The site on the serine-protein kinase RsbW from Urinicoccus poses a problem of mixed chemistry. It is largely helical, and its acidic and basic side chains lie among methionines, leucines and isoleucines. A binder has to cover the greasy parts without burying a charge that has no partner. The binder here was a 118-residue nanobody, and each candidate was compared with the best design so far. All structures were modelled, and all binding outcomes were predicted from those models rather than measured.

Target sequence, possibly a single domain: MNDFLSLSFPRKKDYIPVARLTTSYLASLKNLDLDTIEDLRMIVTEACNLSYFLQEDQGDISLKISLGKEEITFAISCPYPEKIKEDDGSLMSESIIRSLADDLDYRDSTMLIFKSIYTDQ

Starting nanobody: QVKLEESGGGLVQAGGSLRLSCAASGRTDSIFIMGWFRQTPGKERELVAAISLRIGKTHYADSVKGRFTISRDNAKSTVYLQMNSLKPEDTAVYYCAARGIFSDADYWGPGTQVTVSS

Predicted starting complex, target first:
């Protein structure tokens, strides 16, 4: 069973840094190298950007961060993933996630992002 | 805040090479990643290559792996796309793009035309 942290925060840009800081802290608990921490910070930031831009209302962003032995997973609310292609900013965010993460999948109004992690670099 | 200008586009024969440049100016210390997208008329814009400005990590679309190389010159705030073994399918407008370190802004260049003739 993996540890996890669930966040719910307002759909406002001001709260994206909270997700980034939380990710940085959780990564530090896993003794990850600086490059991996920076990758995870960028991944969660861009995931929040997608959730922020793709929702049609002012609803909350729901984010779950799961810590496994060799993998970290982000699950974030993303109800309209088909709209990514219609917005240059969303396309860029998805491209960044795919360039930094190992896998990206969309299920049940949720974006799932998977990143292998190494400890003791 | 950040302005991007592409150069190096043009007409080239299939099998040839071109090198694109994208110079960033303004608050360039505020960007963390730069990349290249391309678009053919009537089609969606697609990622070609991206590079992290902080650590130099690169990513390429499958269609260009082994043929294209993205690189950076930190002193000039410039990224390059070396395009080798060009194919007619590579014909497109190529756009330089960047994202700010707080992900609060996107920057796009005006685009440069690359035309590969058979």
């Amino acid at each position: 069973m993996n540890d996890f942290l669930s966040l719910s925060f307002p759909r406002k840009k001001d709260y994206i840094p909270v997700a980034r800081l939380t990710t940085s802290y959780l990564a530090s608990l896993k003794n990850l190298d600086l490059d991996t921490i920076e990758d995870l910070r960028m991944i969660v930031t861009e995931a929040c950007n997608l959730s922020y831009f793709l929702q049609e209302d002012q609803g909350d962003i729901s984010l779950k961060i799961s810590l496994g032995k060799e993998e970290i997973t982000f699950a974030i609310s993303c109800p309209y993933p088909e709209k990514i292609k219609e917005d240059d900013g969303s396309l860029m965010s998805e491209s960044i996630i795919r360039s930094l993460a190992d896998d990206l999948d969309y299920r049940d109004s949720t974006m799932l992002i998977f990143k292998s992690i190494y400890t003791d670099q | 805040q950040v302005k991007l200008e592409e150069s190096g586009g043009g007409l080239v024969q299939a099998g040839g090479s071109l090198r694109l440049s994208c110079a960033a100016s303004g608050r360039t210390d505020s960007i963390f990643i730069m990349g290249w997208f391309r678009q053919t008329p009537g089609k969606e814009r697609e990622l070609v290559a991206a590079i992290s400005l902080r650590i130099g990590k690169t990513h390429y679309a499958d269609s260009v792996k082994g043929r294209f190389t993205i690189s950076r010159d930190n002193a000039k705030s410039t990224v390059y796309l070396q395009m080798n073994s060009l194919k007619p399918e590579d014909t497109a407008v190529y756009y330089c793009a960047a994202r700010g370190i707080f992900s609060d802004a996107d920057y796009w260049g005006p685009g440069t035309q690359v035309t590969v003739s058979s």

Residues are numbered sequentially along each chain, not by an antibody scheme. The starting design had no reliable placement on the target.

## Candidate 1: position 33

Ile33Val, in CDR1, left predicted affinity about the same and was not kept. It removed one carbon from a branched hydrophobic side chain, but neither version docked convincingly, so there were no contacts to compare.

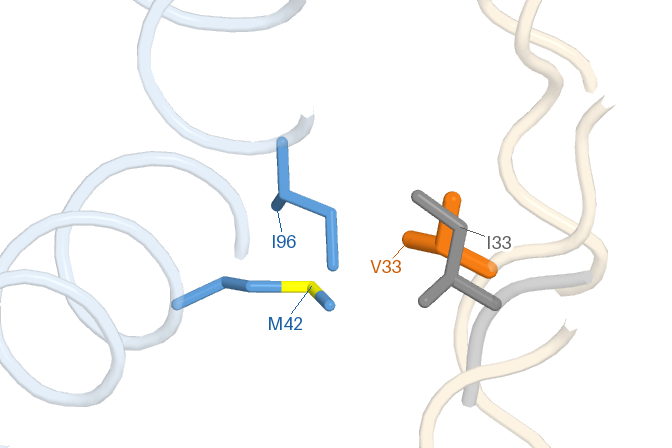
Ile33Val near target Met42 and Ile96, with the old side chain gray, the new one orange and target residues blue. Each close-up shows one of several predicted models, with close polar atoms joined by dashes; the description keeps to bonds found in a majority of the models.

## Candidate 2: positions 57 and 97

Lys57His + Ala97Tyr ranked lower and was dropped. The pair removed a positive charge from CDR2 and put a large ring at the base of CDR3. With the complex still undefined, neither edit could be singled out.

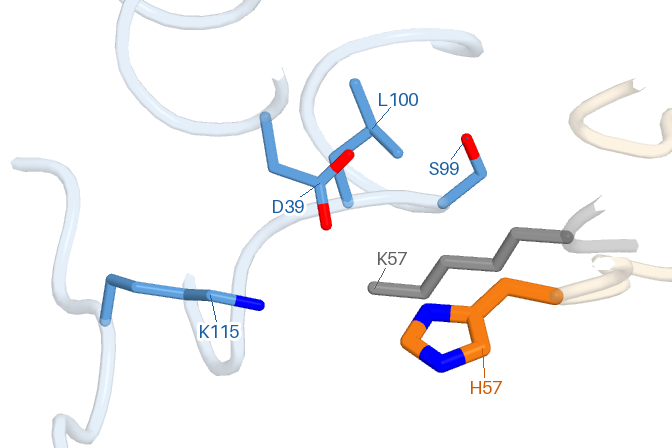
Lys57His near target Asp39, Ser99, Leu100 and Lys115.

## Candidate 3: position 102

Phe102Tyr, in CDR3, was predicted to bind better and became the best design so far. The nanobody now had a credible placement. The added hydroxyl lets an aromatic ring form hydrogen bonds, which may suit such a polar surface, but Tyr102 only grazed target Lys13, so its contacts did not explain the gain.

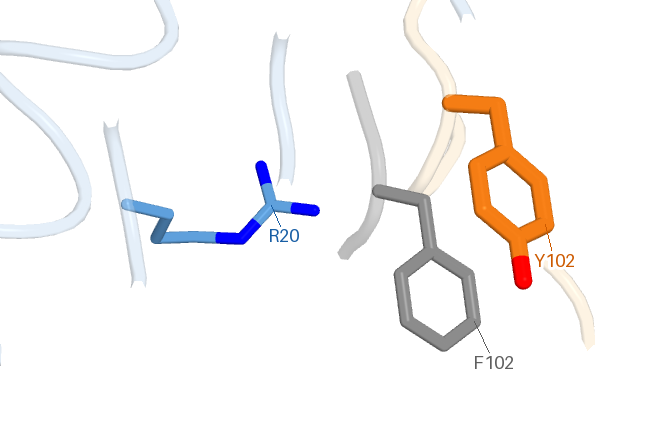
Phe102Tyr near target Arg20.

## Candidate 4: positions 32, 52 and 107

Predicted affinity fell with Phe32Trp + Ser52Thr + Tyr107Leu, and the set was discarded. Binder Phe32 had rested on target Met42 and Ser52 had brushed target Glu38, while Tyr107 had no consistent contact. Afterwards the placement was uncertain again. The larger ring at 32 may have crowded the interface, though it was not tested alone.

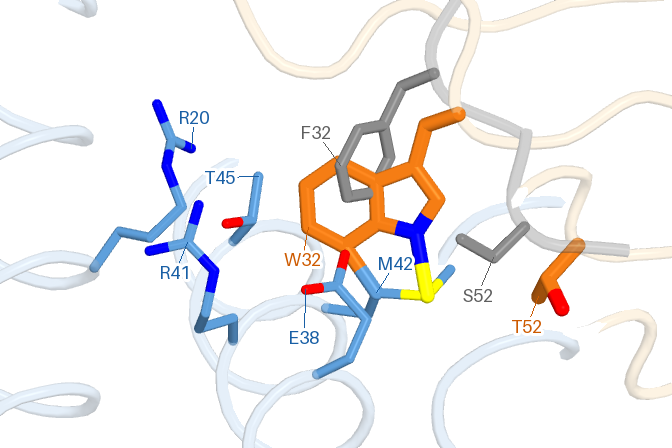
Phe32Trp + Ser52Thr near target Arg20, Glu38, Arg41, Met42 and Thr45.

## Candidate 5: positions 52, 103 and 106

Ser52Ile + Ser103Gly + Asp106Leu ranked higher, and all three edits were carried forward. In CDR2, Ile52 exchanged a glancing touch on target Glu38 for packing against Met42. In CDR3, Gly103 gave up the serine's hydrogen bonds to target Lys13 and Asn49 but bonded to Asn49 through its backbone. Leu106 lay against target Asp88 and Gly89, whereas the aspartate had lain against Met92.

Binder Ile33, Ile101 and Tyr102 also gained contacts, while Phe37 and Arg99 lost some. Hydrophobic cover for target Met42 and one less negative charge near Asp88 both made chemical sense, but the credit belonged to the set.

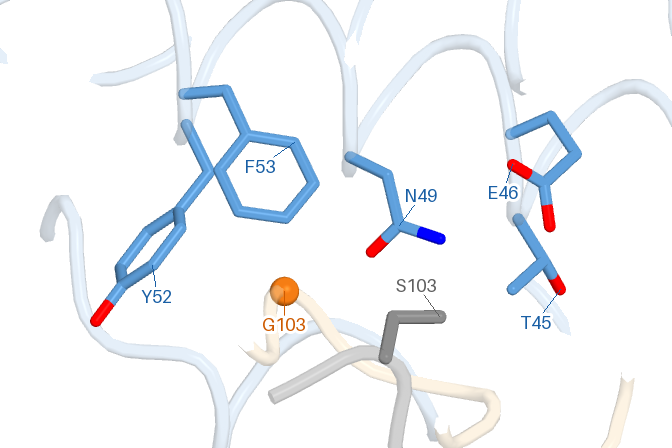
Ser103Gly near target Thr45, Glu46, Asn49, Tyr52 and Phe53.

## Candidate 6: positions 32 and 104

Phe32Ser + Asp104Trp made no appreciable difference to predicted binding and was not adopted. Ser32 lost the CDR1 contact with target Met42. Trp104 replaced a salt bridge to target Lys13 with packing against Lys13, Tyr52 and Phe53, and binder Ile52 reached target Leu100. Either the gains offset the losses or neither original contact mattered much.

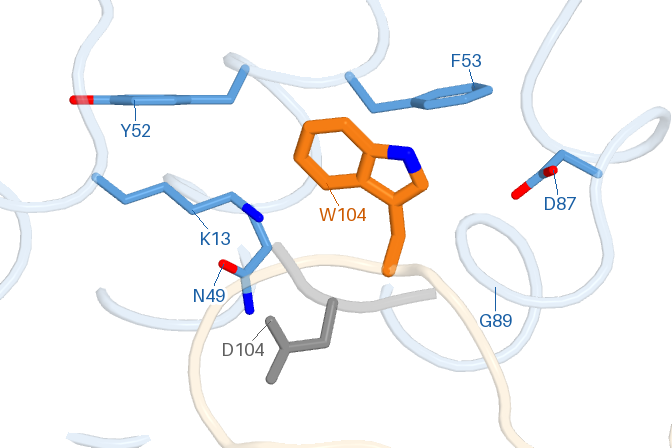
Asp104Trp near target Lys13, Asn49, Tyr52 and Phe53, with the old binder laid onto the new pose.

## Candidate 7: positions 105 and 106

Ala105Thr + Leu106Asn was expected to reduce affinity and was set aside. Thr105 lost the alanine's faint touch on target Phe53, and Asn106 only skimmed target Gly89, where leucine had covered both Asp88 and Gly89. Binder Asp104 gained packing on target Lys13, but the backbone bond from Gly103 to target Asn49 disappeared. Together, the more polar residues seemed to seat CDR3 less well.

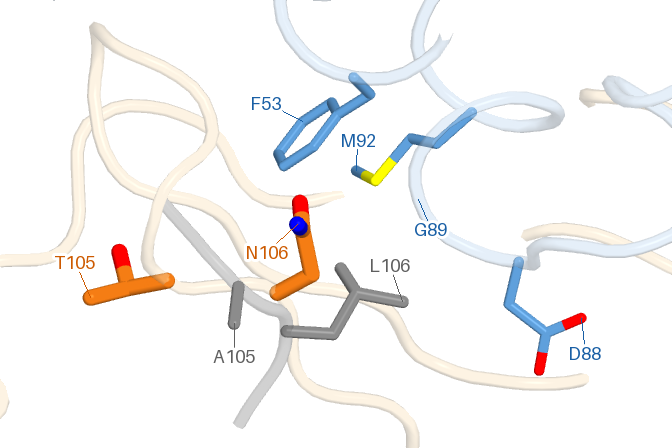
Ala105Thr + Leu106Asn near target Phe53, Asp88, Gly89 and Met92.

## Candidate 8: position 99

Arg99His was predicted to bind far worse, so the arginine stayed. This CDR3 residue had formed a salt bridge with target Glu46 and leaned on Phe53. With histidine, the complex was no longer well defined. Histidine is shorter and mostly uncharged at neutral pH, so it probably could not sustain an ion pair that helped anchor the loop.

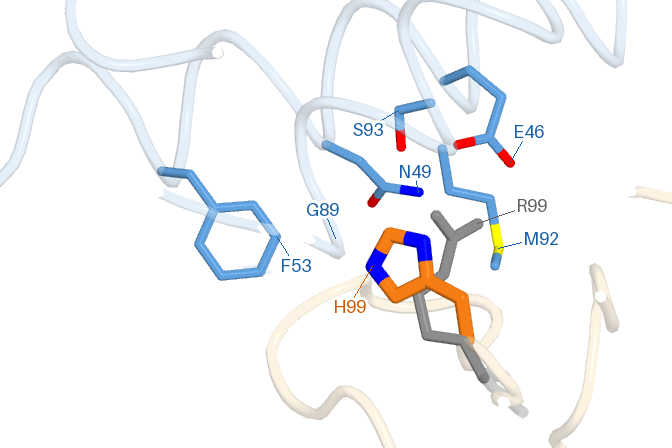
Arg99His near target Glu46, Asn49, Phe53 and Met92.

## Candidate 9: position 103

With Gly103Leu the ranking hardly moved, and glycine was retained. The backbone hydrogen bond to target Asn49 gave way to packing against Asn49 and Tyr52. Evidently there was room for a side chain, and the new packing may simply have compensated for the lost bond.

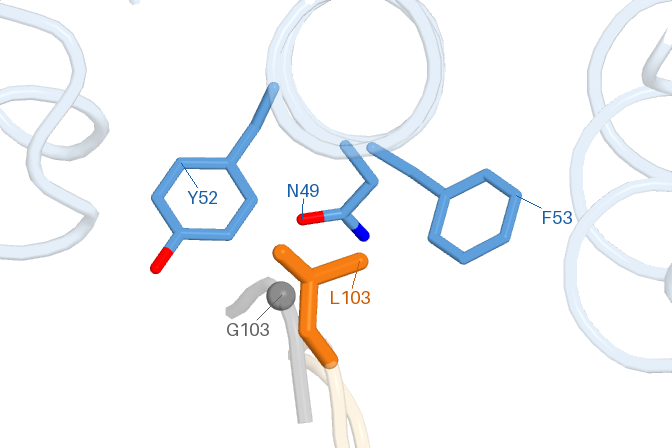
Gly103Leu near target Asn49, Tyr52 and Phe53.

## Candidate 10: position 59

His59Asn, in CDR2, ranked about level and was not taken up. The histidine had packed against target Ser95, and the asparagine hydrogen-bonded to it. Either polar side chain appeared acceptable beside this small hydroxyl residue.

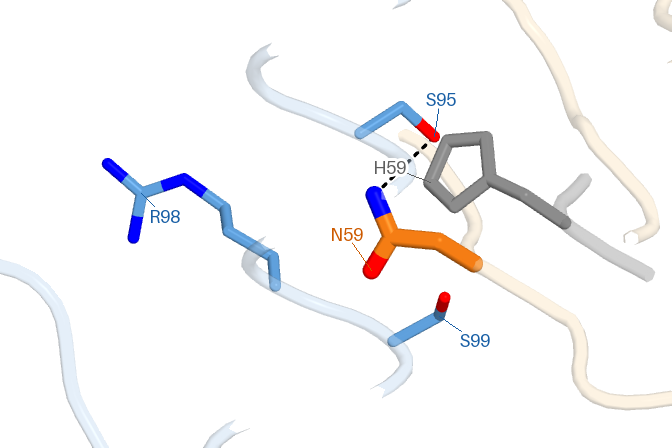
His59Asn near target Ser95, Arg98 and Ser99.

## Candidate 11: position 104

Predicted affinity was essentially unchanged by Asp104Glu, and aspartate remained. The longer acid lost the salt bridge to target Lys13 and only brushed Lys13 and Phe53. Together with the tryptophan variant, this suggested that the ion pair contributed little, as is common when water competes for the charges.

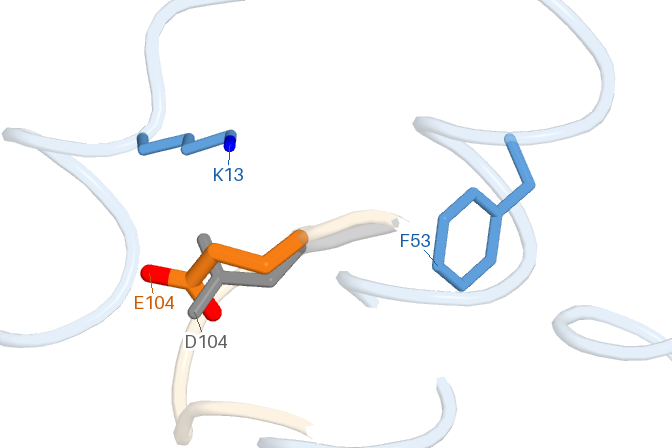
Asp104Glu near target Lys13 and Phe53.

## Candidate 12: positions 58, 102 and 106

Thr58Lys + Tyr102His + Leu106Glu ranked far lower and was rejected. Thr58 in CDR2 had made no lasting contact, but Tyr102 had nestled against target Lys13, Ile16, Pro17, Arg20 and Thr45, and Leu106 against Asp88 and Gly89. The variant could not be placed reliably. A smaller ring at 102 and an acid near target Asp88 were both plausible causes.

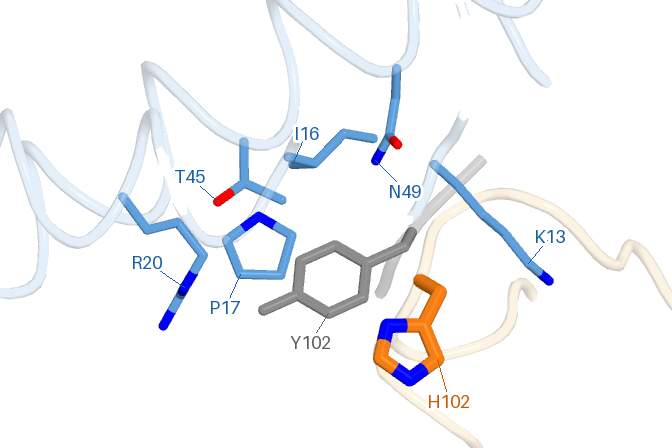
Tyr102His near target Lys13, Ile16, Pro17, Arg20 and Thr45, with the variant laid onto the earlier design's pose.

## Candidate 13: position 35

Gly35Phe sent predicted affinity sharply down and was discarded. This CDR1 glycine had just touched target Met92, and with phenylalanine no convincing complex formed. The ring probably took space needed by the methionine or by neighbouring binder residues.

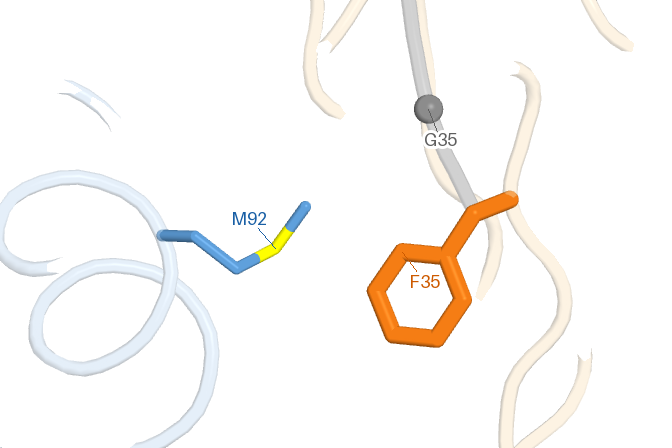
Gly35Phe near target Met92.

## Candidate 14: positions 55 and 102

Ile55Glu + Tyr102Trp was predicted to bind worse and was not kept. Ile55 in CDR2 had stayed clear of the target, whereas the glutamate brought a negative charge close to target Glu38. Trp102 held on to target Ile16 and Pro17 but lost Lys13, Arg20 and Thr45, and binder Gly103 lost its bond to target Asn49. Repulsion, a poorer ring fit or both could have been responsible.

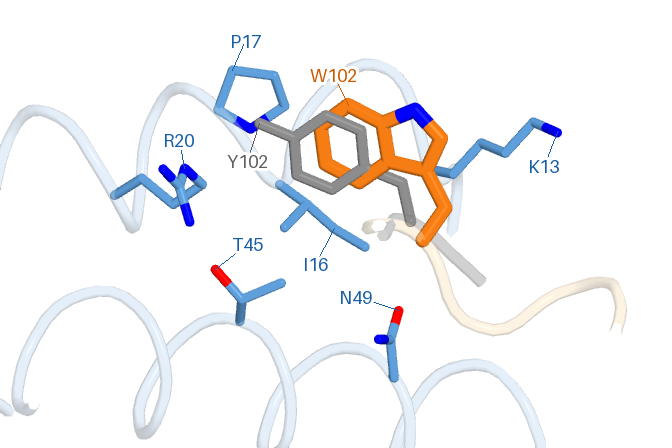
Tyr102Trp near target Lys13, Ile16, Pro17, Arg20 and Thr45.

## Candidate 15: positions 102 and 103

Tyr102Phe + Gly103Ser, which restored two starting residues, ranked lower and was dropped. Phe102 kept most of the tyrosine's packing, losing only target Lys13. Ser103 lost the backbone bond to target Asn49 and merely grazed Lys13 and Phe53, although binder Ile52 gained target Leu100. The result agreed with the earlier preference for tyrosine, but the serine may have shared the cost.

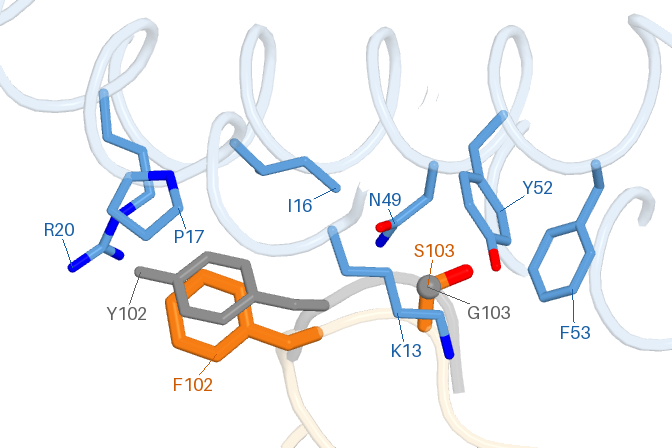
Tyr102Phe + Gly103Ser near target Lys13, Ile16, Arg20, Asn49 and Phe53.

## Candidate 16: position 33

Ile33Ala was expected to enhance affinity greatly and became the best design so far. Isoleucine had packed against target Met92 and Ile96, while alanine kept only Ile96, and the nanobody shifted on the target. Binder Phe32 gained target Ile96 and Leu100, and framework Leu47 reached target Leu91. In exchange, binder Phe37 left target Met92, Ile52 left Met42, and Lys57 lost its salt bridge to Asp39.

The bulky isoleucine may have prevented a better seating against this hydrophobic patch. Valine had made no difference earlier, but it was a smaller trim, made in a design with no defined placement.

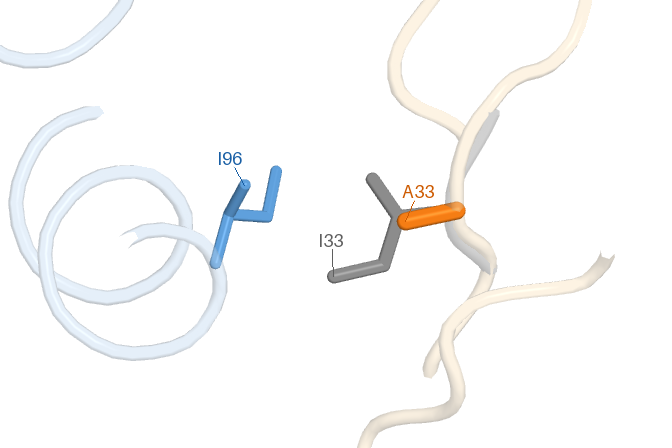
Ile33Ala near target Ile96, with the old binder laid onto the new pose.

## Candidate 17: positions 34 and 102

Predicted affinity fell steeply with Met34Trp + Tyr102Gln, and neither edit was retained. In CDR1, tryptophan touched target Met92 as lightly as methionine had. Gln102 only skimmed target Arg20 and Thr45, where tyrosine had packed on Arg20. Binder Arg99, Ile101 and Leu106 also lost contacts, with target Glu46, Arg20 and Gly89 respectively. Losing the ring may have loosened CDR3, or the tryptophan may have strained the nanobody's core, into which position 34 usually points.

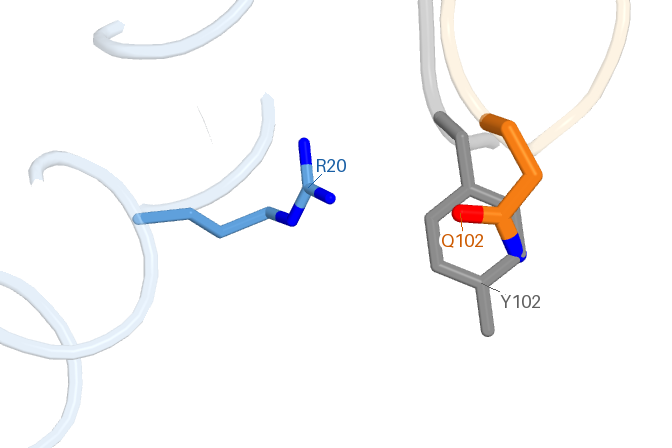
Tyr102Gln near target Arg20.

## Candidate 18: positions 32 and 100

Phe32Gly + Gly100Leu was predicted to bind better, and both edits were carried forward. Gly32 gave up packing against target Met42, Ile96 and Leu100 for a faint touch on Met42, and the binder's new Leu100 in CDR3 made no steady contact. The edited residues' own contacts therefore did not explain the gain.

Elsewhere, framework Phe37 and Leu47 gained target Met92, and Leu47 also reached Ser95. Binder Arg54, Lys57 and Arg99 lost packing on target Asp35, Ser99 and Glu46 respectively. The pair may have reshaped the loops enough to bring the framework closer.

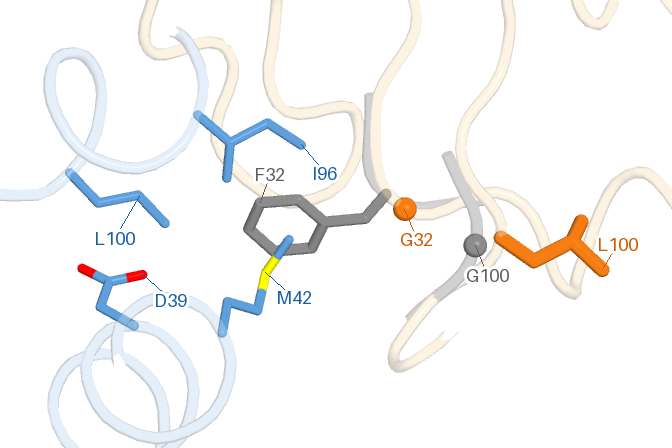
Phe32Gly + Gly100Leu near target Asp39, Met42, Ile96 and Leu100.

## Candidate 19: positions 35, 54 and 99

Gly35Ala + Arg54Tyr + Arg99Glu ranked far lower and was rejected. Ala35 pressed against target Met92, while binder Leu47 and Ala50 lost their contact with it. In CDR2, Tyr54 packed on target Glu38 and Met42 and hydrogen-bonded to Asp39, but forfeited the arginine's salt bridges to Asp35 and Asp39.

Glu99 replaced the salt bridge to target Glu46 with a like-charge encounter and lost hydrogen bonds to Ser93 and the Gly89 backbone. That charge reversal was a strong suspect, given the histidine result, but all three edits could have contributed.

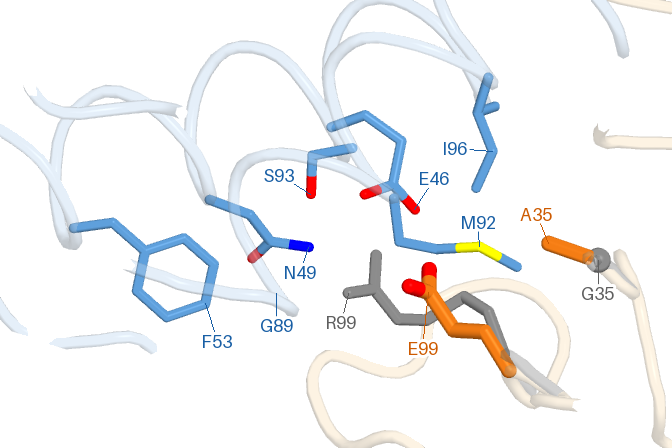
Gly35Ala + Arg99Glu near target Glu46, Gly89, Met92, Ser93 and Ile96.

## The resulting design

The best design overall was candidate 18, carrying Phe32Gly + Ile33Ala + Ser52Ile + Gly100Leu + Phe102Tyr + Ser103Gly + Asp106Leu. It was predicted to bind far better than the start, with a confidently modelled interface.

Final nanobody: QVKLEESGGGLVQAGGSLRLSCAASGRTDSIGAMGWFRQTPGKERELVAAIILRIGKTHYADSVKGRFTISRDNAKSTVYLQMNSLKPEDTAVYYCAARLIYGDALYWGPGTQVTVSS

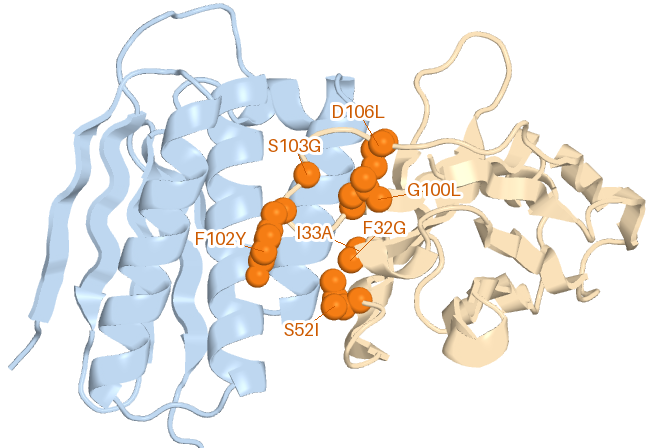
The whole final complex, with the target pale blue, the binder pale orange and side chains that differ from the start shown as orange spheres.

## What this target wants

The predictions favored a close hydrophobic fit over target Leu91, Met92 and Ile96. Binder Phe37, Leu47, Ala50 and Leu106 gathered around Met92, and Ile52 spanned target Met42, Ile96 and Leu100. Nearby CDR1 residues did best when small, with alanine at 33 and glycine at 35. Glycine at 32 was favored in combination with leucine at 100.

Around that patch, the models favored long basic side chains facing the target's acids. Binder Arg99, paired with target Glu46, had the clearest support. Binder Arg54 met target Asp35 and Asp39, Lys57 met Asp39, and framework Arg45 met Asp88, though none of these was tested alone. Tyrosine was preferred at binder position 102, where it finally packed against target Arg20 and hydrogen-bonded to Glu38 and Arg41. Positions 59, 103 and 104 tolerated the alternatives asparagine, leucine and glutamate respectively.

The predictions argued against bulk at binder positions 33 and 35, and against replacing Arg99 or Tyr102. Less certainly, since those edits came in groups, they disfavored a polar residue at 106 and acids facing target Glu38 or Glu46.